Interface mutations in a nanobody designed against a Cardiobacterium hominis protein

The surface covered by the nanobody comprised the target's N-terminal strand, the loop after it and the face of the neighbouring strands. The target was the factor H binding protein-like C-terminal domain-containing protein of Cardiobacterium hominis. All structures were computer models, and every effect on binding was predicted from them rather than measured.

Target sequence: MRDTVKIRSYNGFYSGAYIQKTTKGVSLNMAYGVEPLTADNMPTRGKATYTGVAFNNEEKGTLAYDVDFGKKEGQGKIEGLSQYGTITLQPAKFDQYNEADYVFAEVNGIANGKFGTAQYDARLWGPSAAEISGKVKYPNSEGLAVFQGSRGAISE

Starting nanobody: QVQLVESGGGSVQAGGSLRLSCAASGRSQILAIMAWFRQAPGKERENVAVINLFNDSTYYAESVKGRFTISRDNAKNTVYLQMNSLKPEDTAVYYCAAAIDVESDISLPSAMEYWGQGTQVTVSS

In silico complex, binder last:
Amino acid sequence: MRDTVKIRSYNGFYSGAYIQKTTKGVSLNMAYGVEPLTADNMPTRGKATYTGVAFNNEEKGTLAYDVDFGKKEGQGKIEGLSQYGTITLQPAKFDQYNEADYVFAEVNGIANGKFGTAQYDARLWGPSAAEISGKVKYPNSEGLAVFQGSRGAISE
Amino acid sequence: QVQLVESGGGSVQAGGSLRLSCAASGRSQILAIMAWFRQAPGKERENVAVINLFNDSTYYAESVKGRFTISRDNAKNTVYLQMNSLKPEDTAVYYCAAAIDVESDISLPSAMEYWGQGTQVTVSS
């Protein structure tokens, strides 16, 4: 190998996130899933917190993302990325839609941090919406962070 | 837990070929990478090849570049090492390795979370 390739990746059972920096310095930031939802396994009531990791090329922090399945709403925060301070993932509604035999639940919202306003997106994955993956992107195409997490207990 | 099982090792004359296989089994989180390492007597374990399971990118040690090919079989969750133009210096125990989470250079042993038992490759002159 002439140059080393650096990868940061965190993966669950149904979803993951990774960053790959090439020898030319270009970063590829991805949040992805391998097992989608179906209508039969999407929770329709109750609340849960997803916890996990949020990271960029240099730092690893934490994700906490609260979902109210009855309201189809989510909000949360990312901590531990010292350059950005606490990143607030503002409240946003999930869009639920079908493609073929699958159901997708995704949220697009506003993220706020030390250096201003960005956007975030996320999707739910796996049985009973077991996992979440997503990313935060500021204007001008900077990838700030990617995240992956798993759902806690659903409570009424 | 992931279990890694190597096969295909053996003895061959210099200039010959061998194909190693590594089957990953068991219930696990998504694997990010799989790799081959080798260890000759009296030497440190060294990377031979790595495959990124997300995008199938491959990476090779300089000593094997052009002679060895890492590949995967999606249908069987199996990774292969095709070893051509073998030399006596390739004699070693070959290990399959894998990781779910990666925080380091993918060519380092410390990047790997799971290891197979190893298979002997012997190349005679």

Numbering runs sequentially along each chain and follows no antibody scheme. Initially, the binder's CDR1 lay against the target loop around F13, CDR2 met target Y18, Q20 and Y32, and CDR3 ran along the target from I7 to N11. Each variant was built on, and compared with, the best design so far, termed the incumbent. All mutations were in the binder.

Once Q29P was introduced in CDR1, predicted binding increased over the starting design. The glutamine had packed against target G12 and F13 and hydrogen-bonded to the backbone of N11. Proline kept the packing but gave up the bond, so the contacts did not explain the gain; its ring may have held the loop in a suitable shape. Q29P was carried forward.

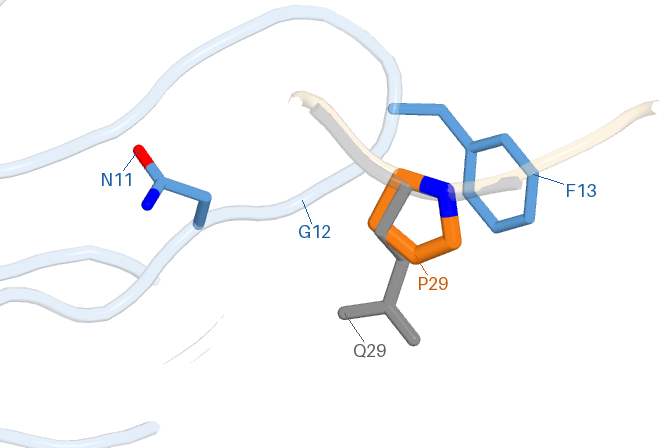
Q29P beside target N11, G12 and F13, with the old side chain in gray, the new one in orange and target residues in blue. These views use one predicted model apiece and draw its polar contacts as dashes; some don't hold up in repeat predictions, and the text doesn't count them.

When P29I was applied, modelled binding weakened sharply. Proline had rested on target G12 and F13, whereas the isoleucine variant could not be placed reliably on the target. A branched hydrophobic side chain may have fitted this tight spot less well than proline or flexible glutamine. P29 was retained.

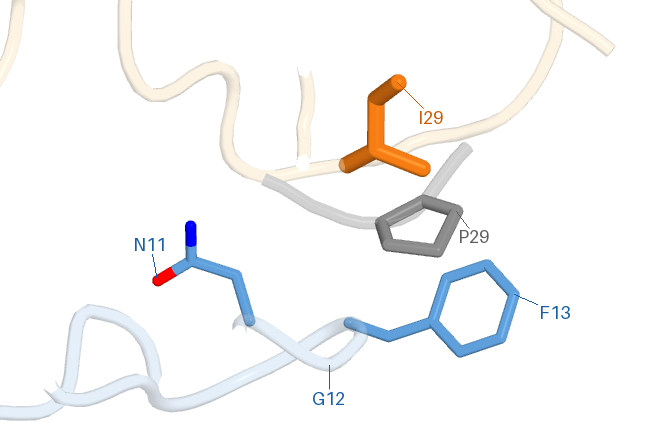
P29I with target N11, G12 and F13.

The CDR3 combination I100T+V102S+I106W greatly impaired predicted binding and was discarded. In the incumbent, binder I100 had contacted target N11, V102 and I106 had packed on target I7, and the V102 backbone had bonded to that of S9. The variant gave no trustworthy binding geometry. Two hydrophobic side chains had become polar and a third much bulkier, plausibly disturbing the fit along the strand, but no single mutation could be blamed.

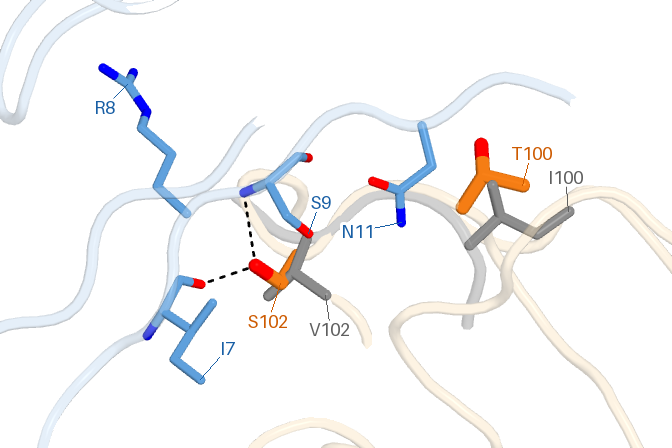
V102S and I100T with target I7, R8, S9 and N11.

With P29Q+D101H+S104G, binding was expected to stay level, and the incumbent stood. Q29 recovered its hydrogen bond to target N11, while H101, like the aspartate, packed on Y10 and bonded to the N11 backbone. Binder S104 had only grazed target V5 and I7, but glycine formed a backbone hydrogen bond with I7. The CDR3 changes may have offset the loss of proline.

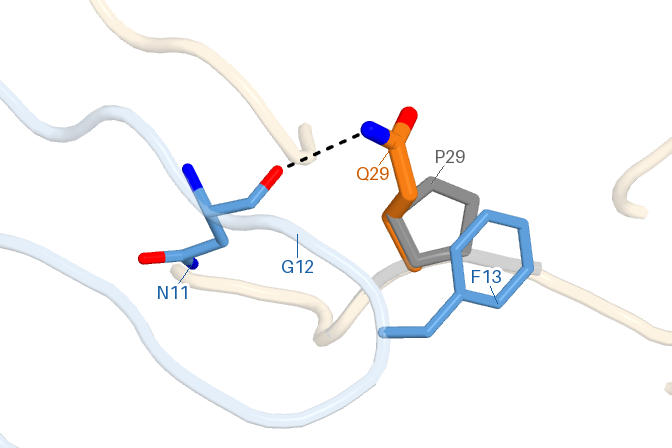
P29Q with target N11, G12 and F13.

When P29F was applied, predicted binding fell steeply. The proline's packing on target G12 and F13 gave way to a complex too uncertain to interpret. Although a phenyl ring might seem a natural partner for F13, this result and P29I together suggested that position 29 had little tolerance for bulky hydrophobes. Proline stayed.

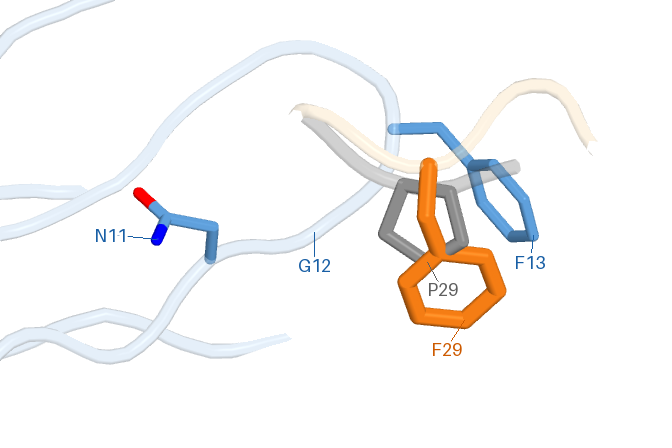
P29F with target N11, G12 and F13.

S104W, in CDR3, improved predicted binding. Where serine had hardly reached the target, tryptophan packed against K6, I7, R8, I19, K21 and N57 and made a backbone hydrogen bond with I7. Its broad indole ring probably suited this patch, since lysine and arginine offer long aliphatic stems alongside the isoleucines. Binder E103 gained packing on target R8 but lost its salt bridge to K60, and binder N52 came to touch I7. S104W joined Q29P in the incumbent.

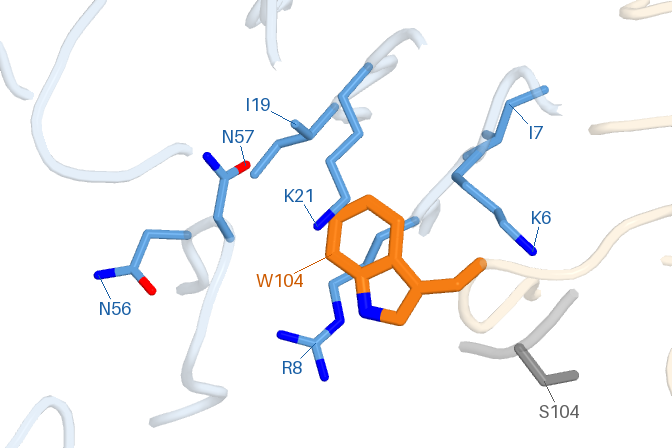
S104W with target K6, I7, R8, I19, K21, N56 and N57.

Once I100V was introduced, computed binding remained about the same. Valine preserved the backbone hydrogen bond to target N11 and packed against that residue, while binder I30 gained a backbone bond to it. A main-chain bond can survive the loss of a side-chain carbon, which may explain the tolerance. The variant was not adopted.

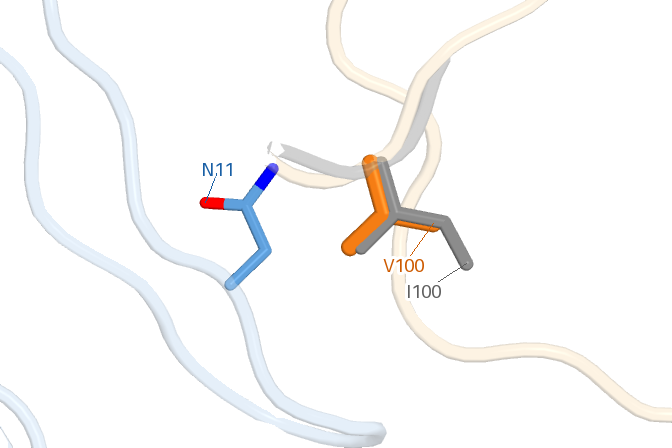
I100V with target N11.

When S28I was applied in CDR1, the predicted interaction persisted essentially unchanged. Serine and isoleucine both merely brushed target F13, so the added hydrophobic surface apparently found little to cover. The neighbouring binder P29 lost its packing on target G12. The incumbent was kept.

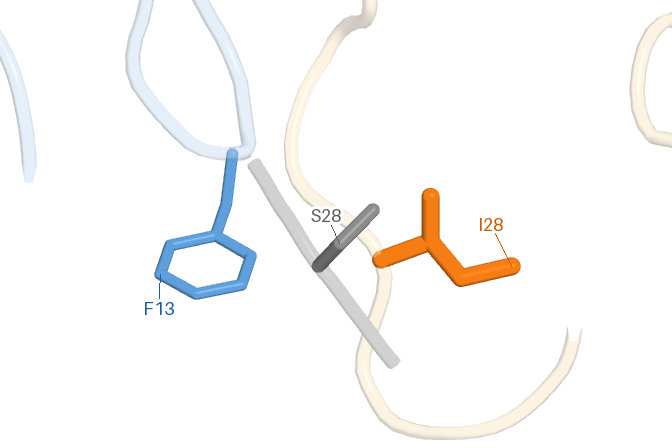
S28I with target F13.

N52T+D101N+W104S did not appreciably move predicted binding. In CDR2, threonine lost the asparagine's hydrogen bond to target Q20 and most of its contact with I7. N101 reproduced the aspartate's contacts with Y10 and N11, while S104 surrendered the tryptophan's extensive packing and backbone bond. Elsewhere, binder F54 reached target I7, Y59 bonded to Q20, and E103 exchanged packing on R8 for a salt bridge to K60. Such shifts may have compensated for the missing tryptophan, but the incumbent was not displaced.

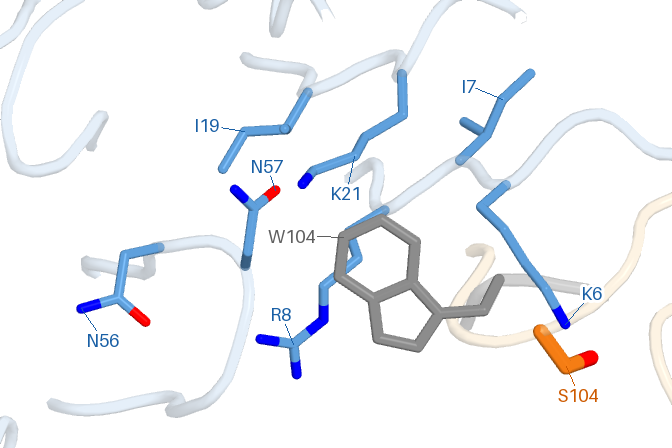
W104S with target K6, I7, R8, I19, K21, N56 and N57.

With N52V+E103A+S107D, binding was again expected to match the incumbent, which remained in place. V52 kept the packing on target I7 but could not bond to Q20. Alanine removed E103's salt bridge to target R8, its hydrogen bond to Y10 and its packing on both. D107 lost the serine's bond to target R2 and only skimmed T4. The contacts did not account for the level result, although exposed polar interactions often contribute little because water competes for them.

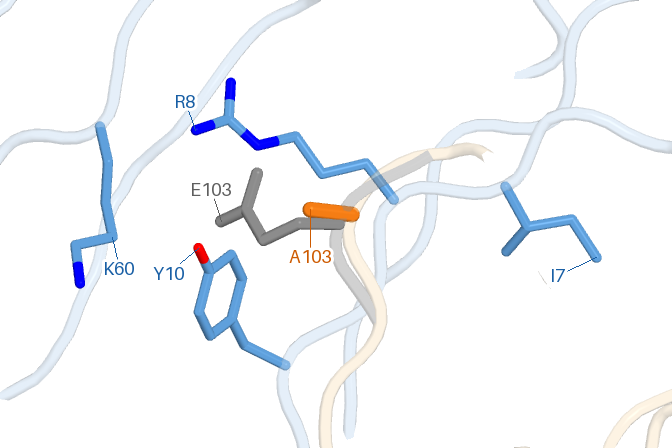
E103A with target I7, R8, Y10 and K60.

When I100V+D101N+D105E was applied to CDR3, modelled binding strengthened. V100 packed on target N11, though without the isoleucine's backbone bond in this model. N101 kept the contacts with Y10 and N11, and E105 preserved the aspartate's salt bridge to K6. Binder E103 regained its salt bridge to target K60, and I30 added a backbone bond to N11. The longer glutamate or the removal of charge at 101 may have helped, but neither was tested alone. All three mutations were carried forward.

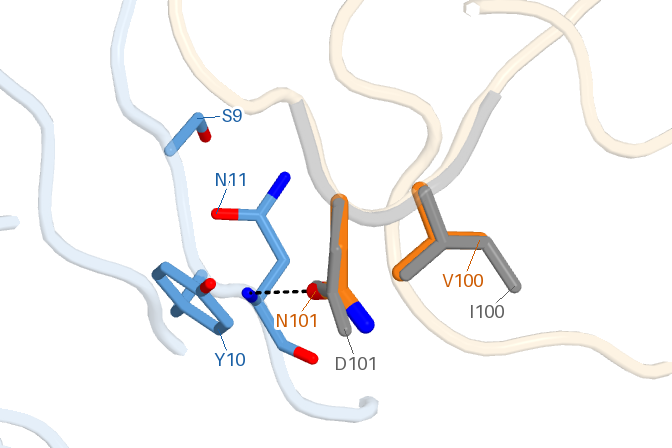
D101N and I100V with target S9, Y10 and N11.

L53T, in CDR2, left predicted binding where it was and was not adopted. Neither leucine nor threonine made lasting contact with the target, consistent with a position outside the interface. Nearby, binder N55 lost its hydrogen bond to target Q20 without evident cost.

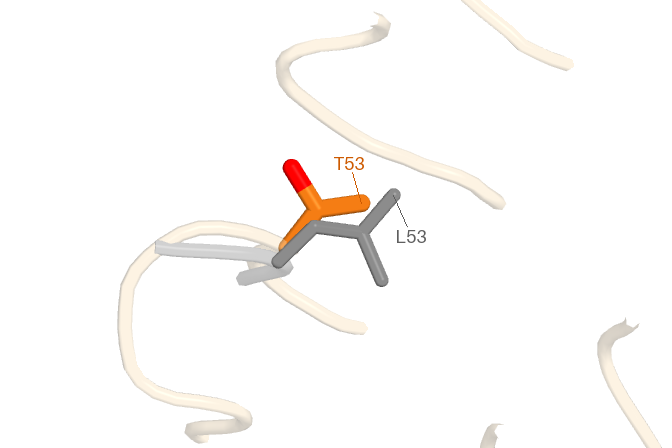
L53T, with no target residue close enough to be drawn.

Once N52I was introduced, expected binding stayed level. Asparagine had packed on target I7 and hydrogen-bonded to Q20, whereas isoleucine packed on I7 and Y18. A polar bond thus seemed to have been traded for hydrophobic contact of similar value, and the incumbent was retained.

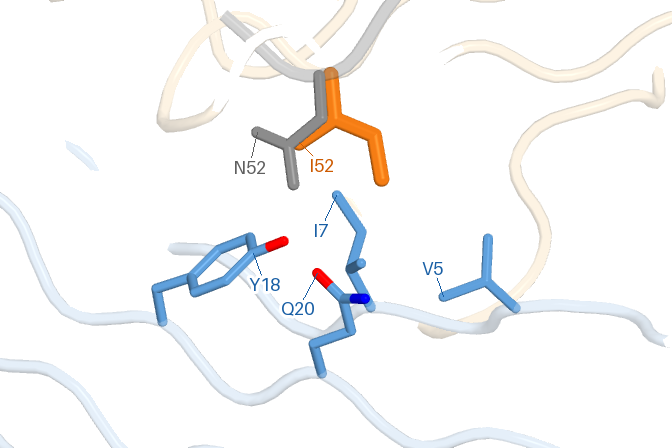
N52I with target V5, I7, Y18 and Q20.

When S107T was applied in CDR3, predicted binding was effectively unaltered. Neither the serine in this incumbent nor the threonine held a persistent target contact, so the extra methyl group presumably had nothing to engage. S107 was kept.

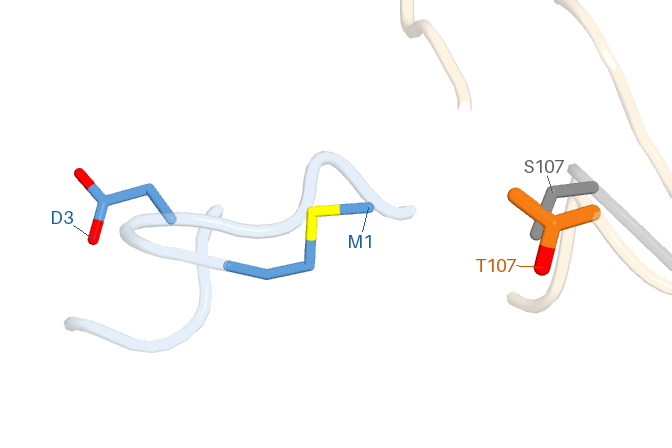
S107T with target M1 and D3.

S28I+N52I+L53T improved predicted binding, although each mutation had been neutral alone. I28 still only brushed target F13, I52 packed on I7 without the bond to Q20, and T53 stayed clear of the target. Binder I30 gained packing on target Y32 and F54 on I7, while the contacts of P29 with G12, the I30 backbone with N11 and F54 with M30 were lost. A joint resettling of CDR1 and CDR2 was plausible, but the contacts gave no clear explanation. The combination was adopted.

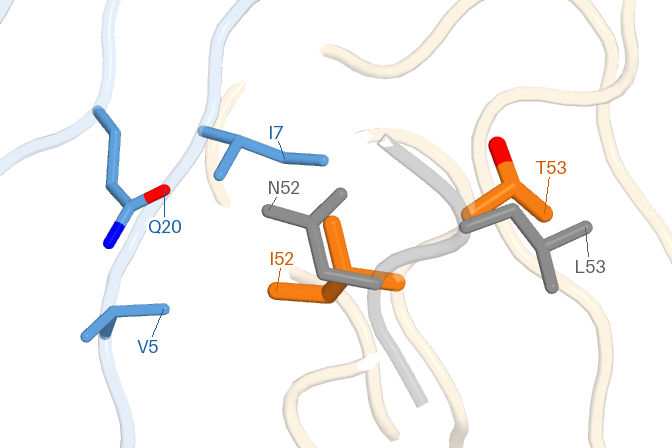
N52I and L53T with target V5, I7 and Q20.

This last incumbent, S28I+Q29P+N52I+L53T+I100V+D101N+S104W+D105E, was the best design overall. Its interface was modelled with confidence, and its predicted binding was far better than that of the starting nanobody.

Final nanobody: QVQLVESGGGSVQAGGSLRLSCAASGRIPILAIMAWFRQAPGKERENVAVIITFNDSTYYAESVKGRFTISRDNAKNTVYLQMNSLKPEDTAVYYCAAAVNVEWEISLPSAMEYWGQGTQVTVSS

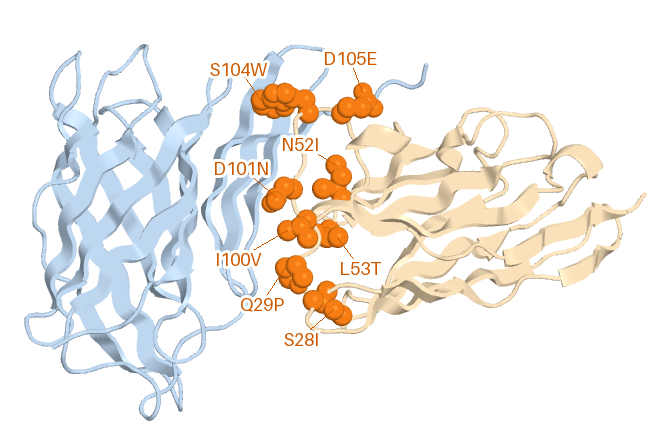
The final complex, with the target in pale blue, the binder in pale orange and side chains that differ from the start as orange spheres.

Overall, the predictions favored a binder whose CDR3 formed backbone hydrogen bonds along target I7, S9 and N11 and whose hydrophobic residues at 52, 54, 102 and 106 gathered around target I7. They favored tryptophan at binder 104 over the patch between target K6 and K21, although smaller residues held level in combinations. Position 100 accepted isoleucine or valine, and 101 accepted aspartate, asparagine or histidine against target Y10 and N11. Glutamates at 103 and 105 complemented target R8, K60 and K6, though E103 appeared dispensable in one combination, as did the bond from position 52 to Q20 in several variants.

In CDR1, the predictions favored proline at 29 against target F13, next to the unvaried I30, which packed broadly across the target loop and onto Y32 and V34. Positions 28, 53 and 107 mattered little when changed singly. The changes to avoid, by prediction, were isoleucine or phenylalanine at 29, and polar residues at 100 and 102 combined with tryptophan at 106.